# Self-Test: Binder Side Chains Against a Hotdog Fold Thioesterase

The most distinctive residue of this site is an arginine: a positive charge in a target loop, beside a proline and several nonpolar neighbors. What should a binder place against it, and against the surfaces around it? The target is a bacterial hotdog fold thioesterase, and the binder is a 90-residue minibinder. Every structure and every change in binding described here is computed by a model that scores predicted interfaces; nothing was measured.

Target sequence: MTAMAGQLDGLPTYLGIRTTHVGPAVMTAELDVRPDLLNPFGTLHGGVLSALVDHVLGAVLYPVIERGRWAATTEFKLNLLAAVRDGTLTARSTIVSLTRRTAVVQVEVDNDGRLCGLAQGTVLIAQPRQPDGDR

Starting binder sequence: PSKADRELADRVIQFLEFGMGQIVTQAKHMTFEQIERLHEDVVEAVEALLAKIKDPELRKELEEELQFFKEEFDEYMAELEEEEEEEEEQ

Here is the predicted structure of the unmutated complex.
């Protein structure tokens, strides 16, 4: 289960998101800003910050939820606080509320020590449904 | 063991699995120091969980799991260091 927490192929891997710190109820991930992630005006696409935020909202839960369950983000708000042009993004997620079925997670994103994003999201903790046979 | 101890035991195992998975899948994108720091974070988090377990036999069993994780990590790091030396020679 833990190896399945978005660590293999996919968008986080394509973007180069890497986990650099973990603890109970907290996680830090980093992403190096590459020229191909910038818009034509030389600033990072907001969608990249959103992808980083979504990743750490879910990933922080896998060590602490029941085996066989997974985390599905249902919503989050992201405040874009500063333009990002280069360097490294550091996202720190913290579980602020955890029940059997839901979690609320806060995320702070820094760009080389400067706060550039702030988010809070709700995550559903669910089990994959079995196929009905016609799926 | 109590229900609380069983839940803590589950978290210990899950944290170890999560940590090794993070290390193995992303090591080629990290420096040796970053990988070591991540390993230390996992160990510290698991030690904190172990300290909360009241059943001494369960705690001992899980401490053996943590020791196995540390040995597995050491072997993995040795393999990574050999791969980097081979790339530099070529």
């Amino acid at each position: 289960m833990t190896a399945m927490a978005g660590q293999l192929d996919g968008l986080p891997t394509y973007l180069g998101i890497r986990t650099t710190h973990v603890g109970p109820a907290v996680m830090t991930a980093e992403l190096d800003v590459r020229p191909d992630l910038l818009n034509p005006f030389g600033t990072l696409h907001g969608g990249v910050l959103s992808a980083l935020v979504d990743h750490v909202l879910g990933a922080v839960l896998y060590p602490v939820i029941e085996r066989g369950r997974w985390a599905a983000t249902t919503e989050f708000k992201l405040n874009l606080l500063a333009a990002v042009r280069d360097g490294t993004l550091t996202a720190r997620s913290t579980i602020v509320s955890l029940t059997r079925r839901t979690a609320v997670v806060q995320v702070e994103v820094d760009n080389d020590g400067r706060l550039c994003g702030l988010a809070q999201g709700t995550v559903l903790i669910a089990q994959p449904r079995q196929p009905d046979g016609d799926r | 063991p109590s229900k609380a101890d069983r839940e803590l035991a589950d978290r210990v195992i899950q944290f170890l699995e999560f940590g090794m998975g993070q290390i193995v899948t992303q090591a080629k994108h990290m420096t040796f120091e970053q990988i070591e720091r991540l390993h230390e974070d996992v160990v510290e988090a698991v030690e904190a969980l172990l300290a909360k377990i009241k059943d001494p036999e369960l705690r001992k069993e899980l401490e053996e799991e943590l020791q196995f994780f540390k040995e597995e990590f050491d072997e993995y790091m040795a393999e990574l260091e050999e791969e980097e030396e081979e790339e530099e020679e070529q």

The arginine is target R67. In the starting model, binder E17 forms a salt bridge with it, while Q14 hydrogen-bonds to the backbone of target Y62 and I65. These belong to binder helix 1, as do F15 and F18, which pack on target V22 and P63, and Q22 and Q26, which reach T19. Helix 2 adds L38 and D41 against H21 and V22, and A45 against P24.

Each trial changes the working design, meaning the best binder so far. Try answering before reading on.

## Trial 1: F18->Y + Q22->H + L38->K

Q: Is binding to the target diminished in the F18->Y + Q22->H + L38->K variant?

A: Yes, the prediction is much weaker binding, and the working design stays as it was. F18 packed on target V22 and P63, Q22 hydrogen-bonded to T19, and L38 packed on H21 and V22. The model finds no reliable placement for the variant, so its new contacts cannot be read. One possible reason is K38, which puts a charge where a nonpolar side chain had packed.

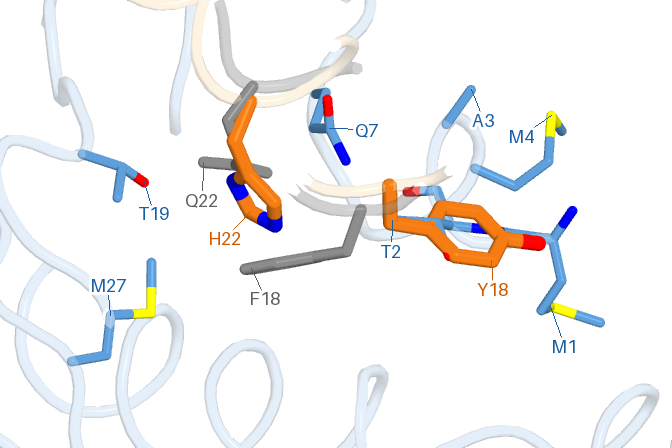
F18->Y and Q22->H on the binder, laid onto the earlier pose near target M4, Q7, T19 and M27, with old side chains gray, new ones orange and target residues blue. Dashes in these pictures mark polar contacts in a single prediction; a bond that most other predictions lack is treated as absent in the text.

## Trial 2: I13->E + Q14->H + M30->G + R37->S

Q: What would you expect if I13->E + Q14->H + M30->G + R37->S were applied to the binder and then tested against the target?

A: Expect weaker binding, according to the model; the substitutions are not kept. On helix 1, H14 gains a hydrogen bond to target R67 but loses the one to the Y62 backbone and the packing on P63. E13 grazes R67 just as I13 did. In the loop, G30 gives up M30's slight touches on R18, T19 and T20, and position 37 has no steady contact either way. The losses at 14 may outweigh its gain, though the four changes are not separated.

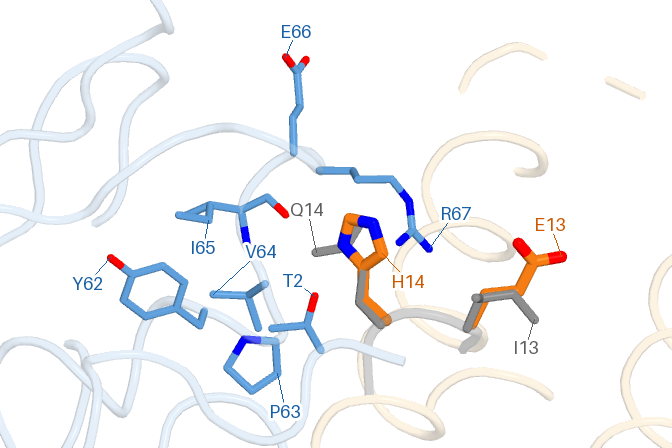
I13->E and Q14->H on the binder, near target Y62, P63, I65, E66 and R67.

## Trial 3: F15->I + Q22->S + Q26->S + Q34->V

Q: Label the F15->I + Q22->S + Q26->S + Q34->V variant as gain, loss, or neutral with respect to binding.

A: Loss, and a large one by prediction, so the working design is unchanged. F15 had packed on target V22, G23, P24 and P63; Q22 and Q26 had both hydrogen-bonded at T19; Q34, on helix 2, only grazed R18 and E30. No dependable pose emerges for the variant. The serines are shorter than the glutamines, which may leave T19 out of reach, but the blame cannot be divided.

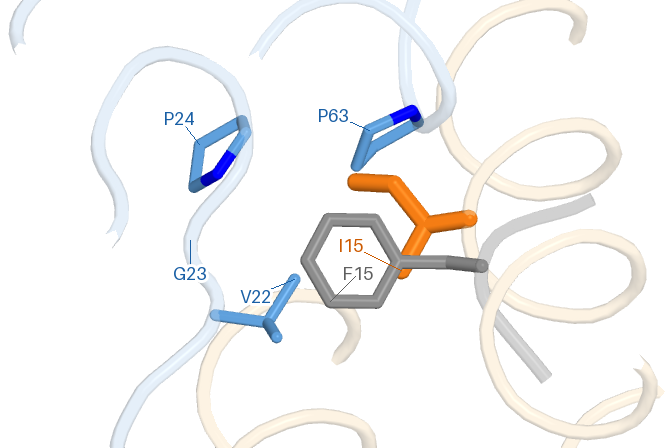
F15->I on the binder, near target V22, G23, P24 and P63.

## Trial 4: T25->A + D41->E + V42->A

Q: I'm worried T25->A + D41->E + V42->A might wreck binding. Should I be?

A: Yes, binding is predicted to worsen greatly, and the variant is set aside. D41, on helix 2, had hydrogen-bonded to target H21 and packed on H21 and V22. V42 brushed V22, and T25 on helix 1 had no steady contact. E41 keeps the negative charge, so charge alone does not explain the result; its extra length may matter. With no trustworthy pose, the contacts cannot settle it.

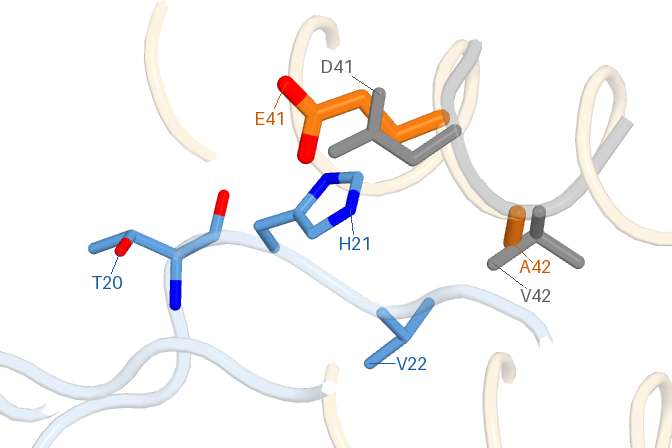
D41->E and V42->A on the binder, near target T20, H21 and V22.

## Trial 5: M30->E + R37->Q + L38->A

Q: Determine whether binding rises after M30->E + R37->Q + L38->A.

A: No, it falls sharply in the model, and the working design stands. L38 had packed on target H21 and V22 from helix 2, M30 had lightly touched R18, T19 and T20, and R37 had no steady contact. The variant's placement is too uncertain to interpret. A38 is much smaller than leucine and probably covers less of the nonpolar surface, though E30 arrived with it.

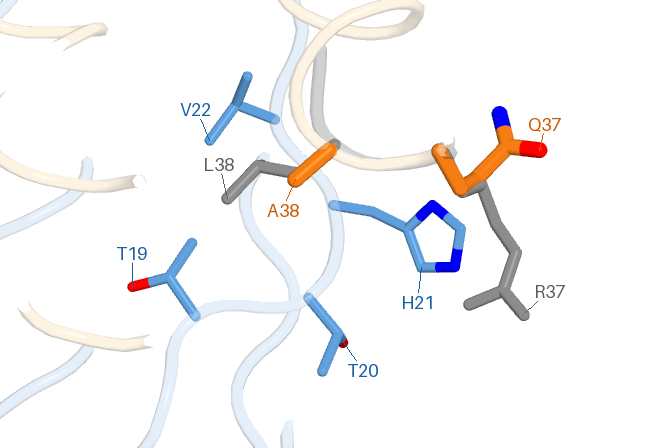
R37->Q and L38->A on the binder, laid onto the earlier pose near target T19, T20, H21 and V22.

## Trial 6: A45->V

Q: Is binding to the target diminished in the A45->V variant?

A: No; it is predicted to be enhanced, and V45 joins the working design. A45, on helix 2, had packed on target P24; V45 packs on neighboring G23. Elsewhere, F15 picks up V64 and gives up V22. This substitution came alone, so the gain belongs to it. The likely reason is that valine offers a larger nonpolar surface than alanine.

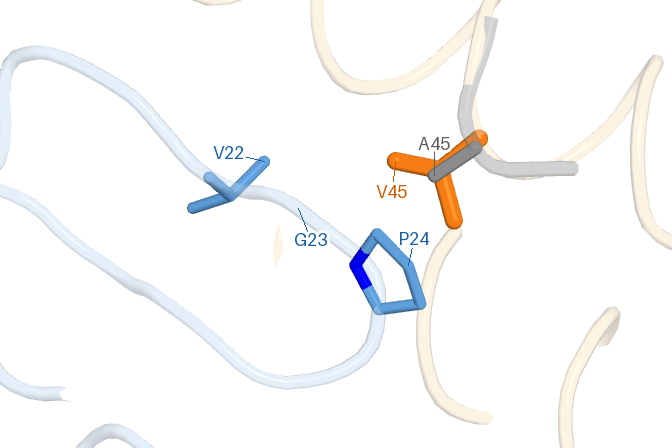
A45->V on the binder, near target V22, G23 and P24.

## Trial 7: F15->S + F18->W + G21->M + Q26->W

Q: What would you expect if F15->S + F18->W + G21->M + Q26->W were applied to the binder and then tested against the target?

A: Expect far weaker binding, in the model's estimate; nothing is carried forward. All four positions lie on helix 1. F15 had packed on target G23, P24, P63 and V64, F18 on V22 and P63, and Q26 on R18 and T19, while G21 had no steady contact. The model cannot place the variant with confidence. S15 is small and polar where an aromatic ring had packed, a plausible but unisolated cause.

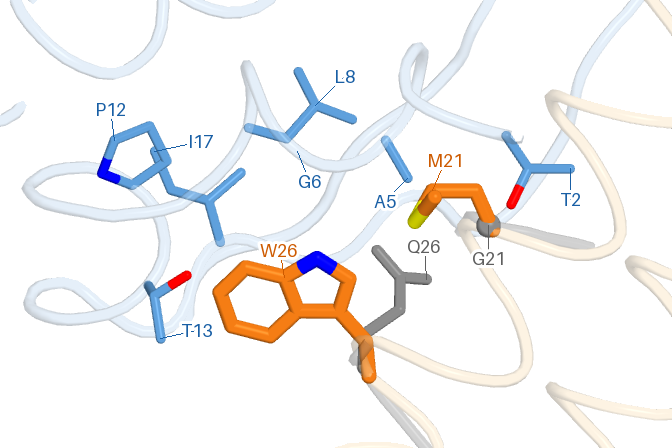
G21->M and Q26->W on the binder, laid onto the earlier pose near target L8, P12, T13 and I17.

## Trial 8: I13->L + E17->P + F18->Y

Q: Label the I13->L + E17->P + F18->Y variant as gain, loss, or neutral with respect to binding.

A: Loss, predicted to be large, and the working design remains in place. On helix 1, E17 had made the salt bridge with target R67, F18 had packed on V22 and P63, and I13 had only skimmed R67. The variant yields no pose worth reading. P17 has no negative charge to pair with the arginine, which probably contributes, but three changes came together.

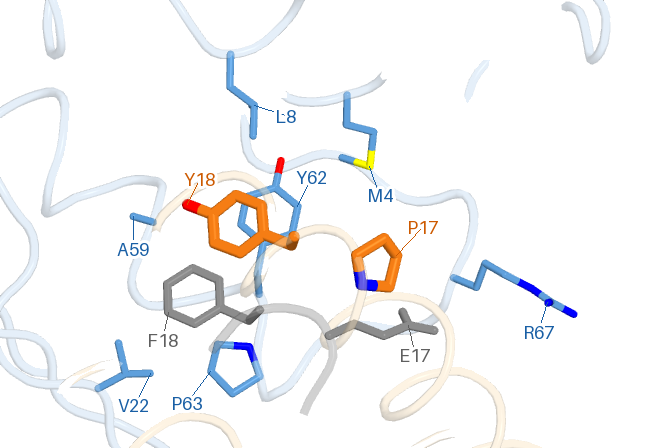
E17->P and F18->Y on the binder, near target V22, A59, P63 and R67.

## Trial 9: Q14->N + F15->Y + Q26->D

Q: I'm worried Q14->N + F15->Y + Q26->D might wreck binding. Should I be?

A: No, the model expects them to enhance it, and all three are kept. N14 holds hydrogen bonds to the backbone of target P63 and I65 and adds one to R67, losing the one to Y62. Y15 still packs on P63 and V64 and now hydrogen-bonds to the backbone of G23 and A25. D26 stays with R18 and T19. The added polar contacts may help, though no single substitution can claim the gain.

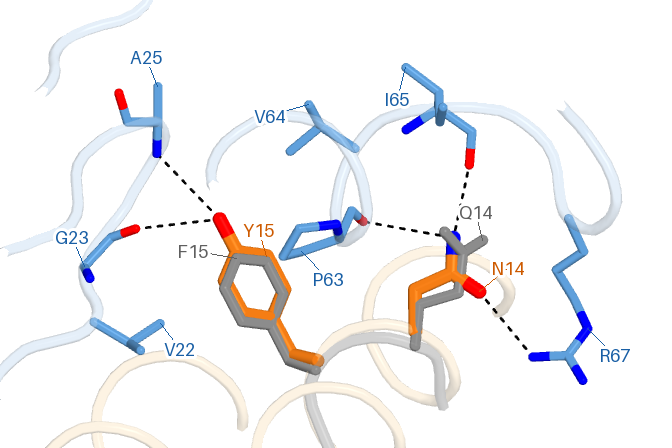
Q14->N and F15->Y on the binder, near target G23, A25, P63, I65 and R67.

## Trial 10: D10->Y + Q22->H + H29->Y + R37->N

Q: Determine whether binding rises after D10->Y + Q22->H + H29->Y + R37->N.

A: Yes, it rises by prediction, and all four enter the working design. On helix 1, D10 had no steady contact, while Y10 packs on target I65, E66 and R67. H22 keeps the hydrogen bond to T19 and adds packing on L8. Y29 hydrogen-bonds to the backbone of T13 and still packs on G16 and R18. N37, on helix 2, touches nothing steadily, as before. Y10's large aromatic side chain may account for part of the gain, but the set was tried only as a whole.

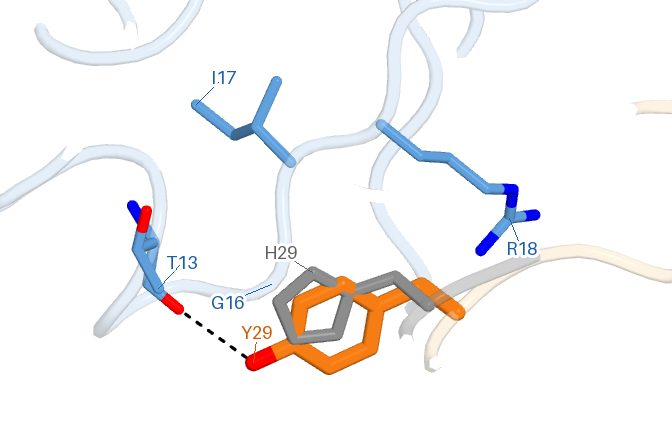
H29->Y on the binder, near target T13, G16, I17 and R18.

## Trial 11: I13->L + H22->N + D26->Y + Y29->N

Q: Is binding to the target diminished in the I13->L + H22->N + D26->Y + Y29->N variant?

A: No, it is predicted to be about the same, and the working design is retained. N22 repeats H22's contacts with target L8 and T19, and L13 barely reaches R67, like I13. Y26 spreads over L8, T13, I17, R18 and T19, while N29 loses the packing on G16 and R18. The larger Y26 may offset the smaller N29, leaving little net change.

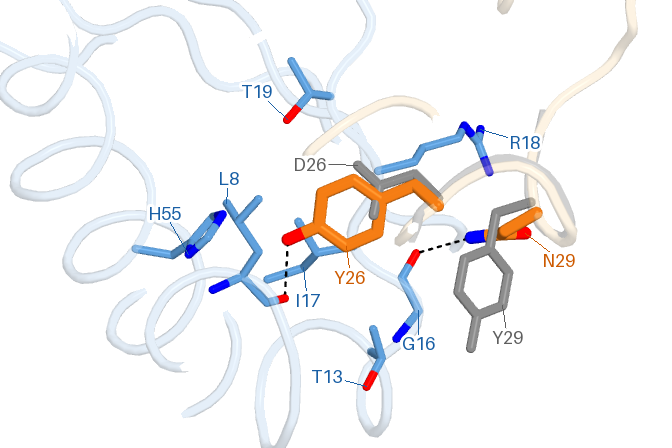
D26->Y and Y29->N on the binder, near target L8, T13, G16, R18 and T19.

## Trial 12: R11->K + Y15->M + F18->L

Q: What would you expect if R11->K + Y15->M + F18->L were applied to the binder and then tested against the target?

A: Expect much weaker binding, the model suggests, with no change to the working design. On helix 1, R11 had packed on target V64, Y15 on V22, P63 and V64, and F18 on a broad patch including M4, V22, A59 and P63. The variant has no settled pose. Two aromatic side chains are gone at once, which probably hurts, though their shares are unknown.

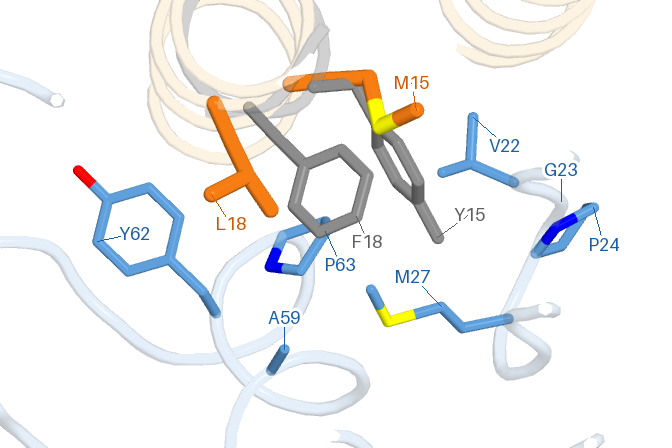
Y15->M and F18->L on the binder, near target V22, M27, A59 and P63.

## Trial 13: E17->R + D26->Y + L38->I

Q: Label the E17->R + D26->Y + L38->I variant as gain, loss, or neutral with respect to binding.

A: Loss, and a large one in the prediction; the variant is dropped. Here the contacts can be read. R17 sits close to target R67, like charge against like, where E17 had made a salt bridge. Y26 only grazes T13 and H55, and I38 trades V22 for T20. N14 also loses its hydrogen bonds to the backbone of Y62 and P63. Charge repulsion at 17 is the likeliest reason, but it is not isolated.

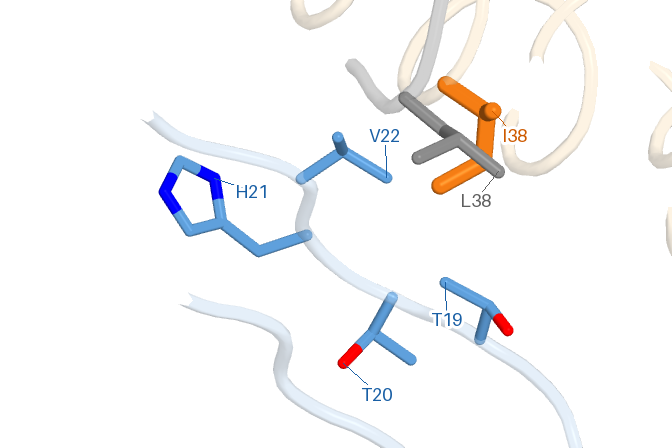
L38->I on the binder, near target T19, T20, H21 and V22.

## Trial 14: V42->M

Q: I'm worried V42->M might wreck binding. Should I be?

A: Yes, binding is predicted to worsen, though not drastically, and V42 stays. This lone substitution on helix 2 carries the whole effect. Yet V42 and M42 both barely meet target V22, so the contacts do not explain the drop. Methionine's greater length may fit less well here.

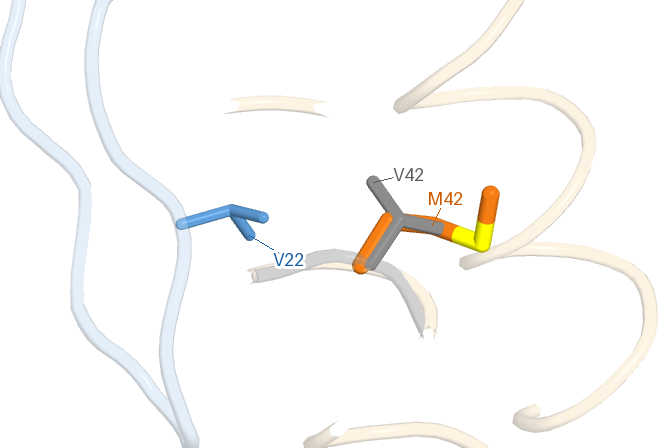
V42->M on the binder, near target V22.

## Trial 15: R11->W + E17->Q + L38->F + V45->P

Q: Determine whether binding rises after R11->W + E17->Q + L38->F + V45->P.

A: No, it falls steeply by prediction, and the working design holds. R11 had packed on target V64, E17 had paired with R67, L38 had packed on T19, H21 and V22, and V45 on P24. No credible pose replaces them. Q17 is close to glutamate in size but uncharged, so losing the salt bridge may matter; the other three changes remain possible causes.

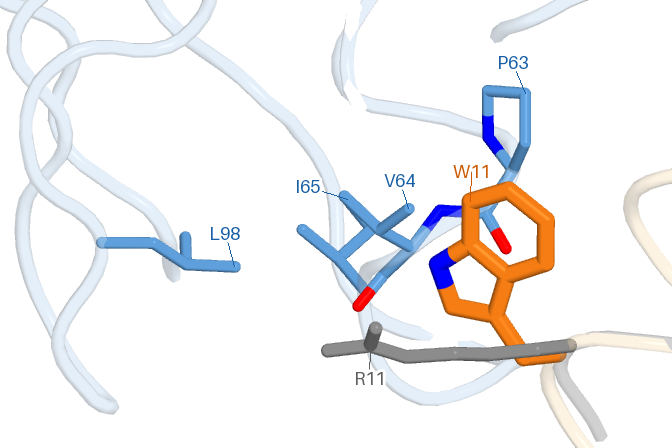
R11->W on the binder, laid onto the earlier pose near target P63, V64, I65 and L98.

## Trial 16: I13->R + D26->M + D41->R

Q: Is binding to the target diminished in the I13->R + D26->M + D41->R variant?

A: Yes, strongly diminished in the model, and none of it is adopted. D41 had hydrogen-bonded to target H21 and to the backbone of V22; D26 had hydrogen-bonded to the backbone of T19 and packed on R18; I13 barely met R67. The variant's pose is unreliable. R13 would bring positive charge toward R67, a possible reason among several.

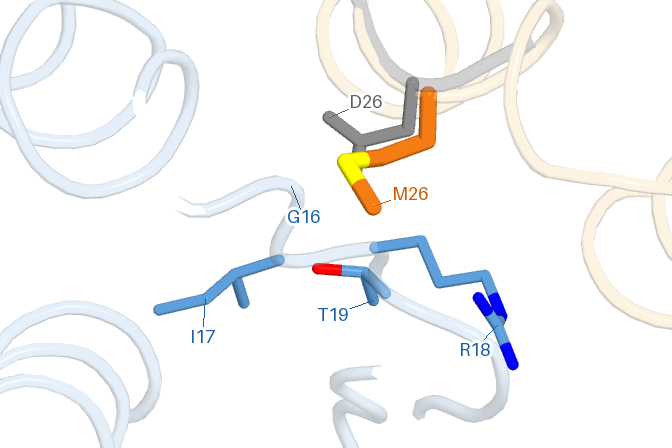
D26->M on the binder, laid onto the earlier pose near target G16, I17, R18 and T19.

## Trial 17: Y10->R + Y15->F + G21->V + D26->Q

Q: What would you expect if Y10->R + Y15->F + G21->V + D26->Q were applied to the binder and then tested against the target?

A: Expect roughly unchanged binding, on the model's reckoning; the working design is not replaced. R10 keeps only target E66. F15 loses the hydrogen bond to the G23 backbone but packs on G23 and P24 as well as V22, P63 and V64. V21 packs on A5, and Q26 adds a hydrogen bond to the I17 backbone. F15 remains aromatic, which may be why that contact survives.

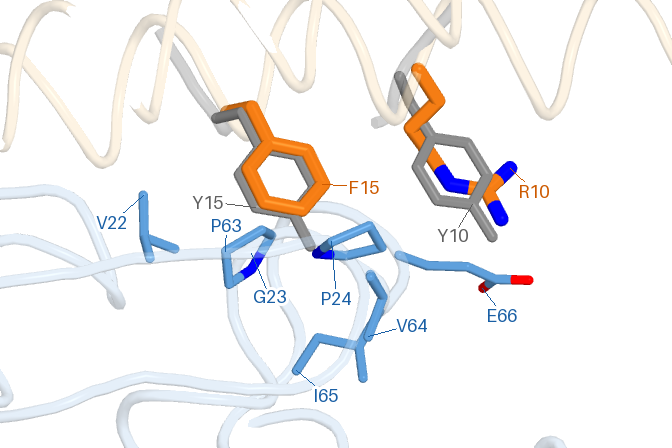
Y10->R and Y15->F on the binder, near target V22, G23, P24, P63 and E66.

## Trial 18: Y10->V + I13->Q + N14->M

Q: Label the Y10->V + I13->Q + N14->M variant as gain, loss, or neutral with respect to binding.

A: Loss, the model predicts, and the working design stays. V10 barely touches target R67, where Y10 had packed on I65, E66 and R67. Q13 gains a hydrogen bond to R67. M14 packs on Y62, P63 and R67 but loses N14's hydrogen bonds to R67 and to the backbone of Y62, P63 and I65. Nonpolar M14 cannot replace those bonds, a likely but unisolated reason.

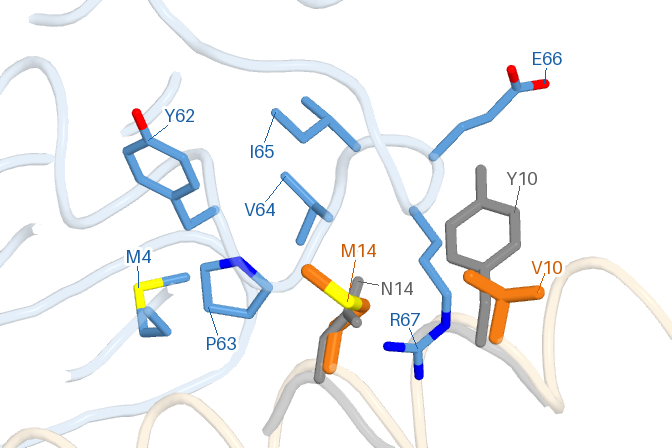
Y10->V and N14->M on the binder, near target Y62, P63, I65, E66 and R67.

## The final design

The best design overall is the one completed in trial 10. It carries D10->Y, Q14->N, F15->Y, Q22->H, Q26->D, H29->Y, R37->N and A45->V, and its predicted binding is far better than the starting binder's.

Final binder sequence: PSKADRELAYRVINYLEFGMGHIVTDAKYMTFEQIENLHEDVVEVVEALLAKIKDPELRKELEEELQFFKEEFDEYMAELEEEEEEEEEQ

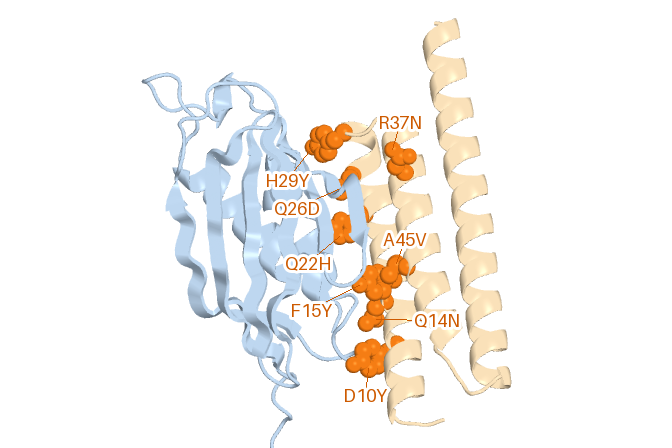
The whole final complex, with the target pale blue, the binder pale orange and the side chains that differ from the start shown as orange spheres.

## What this target wants from a binder

Around target R67, the predictions favor an acid at binder position 17: proline, arginine and glutamine there all appeared in much weaker variants, though always with other changes. Position 14 favors an amide that can hydrogen-bond to R67 and the nearby loop backbone; histidine and methionine came with losses. Tyrosine at 10 adds packing, although arginine was tolerated in a neutral set.

Against V22, P63 and their neighbors, position 15 favors an aromatic side chain, with tyrosine and phenylalanine both acceptable. Phenylalanine looks best kept at 18, since tyrosine, tryptophan and leucine appeared only in losing groups. Near T19, position 22 tolerates glutamine, histidine or asparagine. Position 26 is harder to read: tyrosine there was neutral in one set and part of a large loss in another.

On helix 2, the predictions favor leucine at 38 and aspartate at 41, facing H21 and V22, though no replacement was tested alone. The clearest lessons come from single substitutions: valine beats alanine at 45, and valine beats methionine at 42. Above all, avoid positive charge facing R67 at position 17, and be wary of replacing several contact residues at once.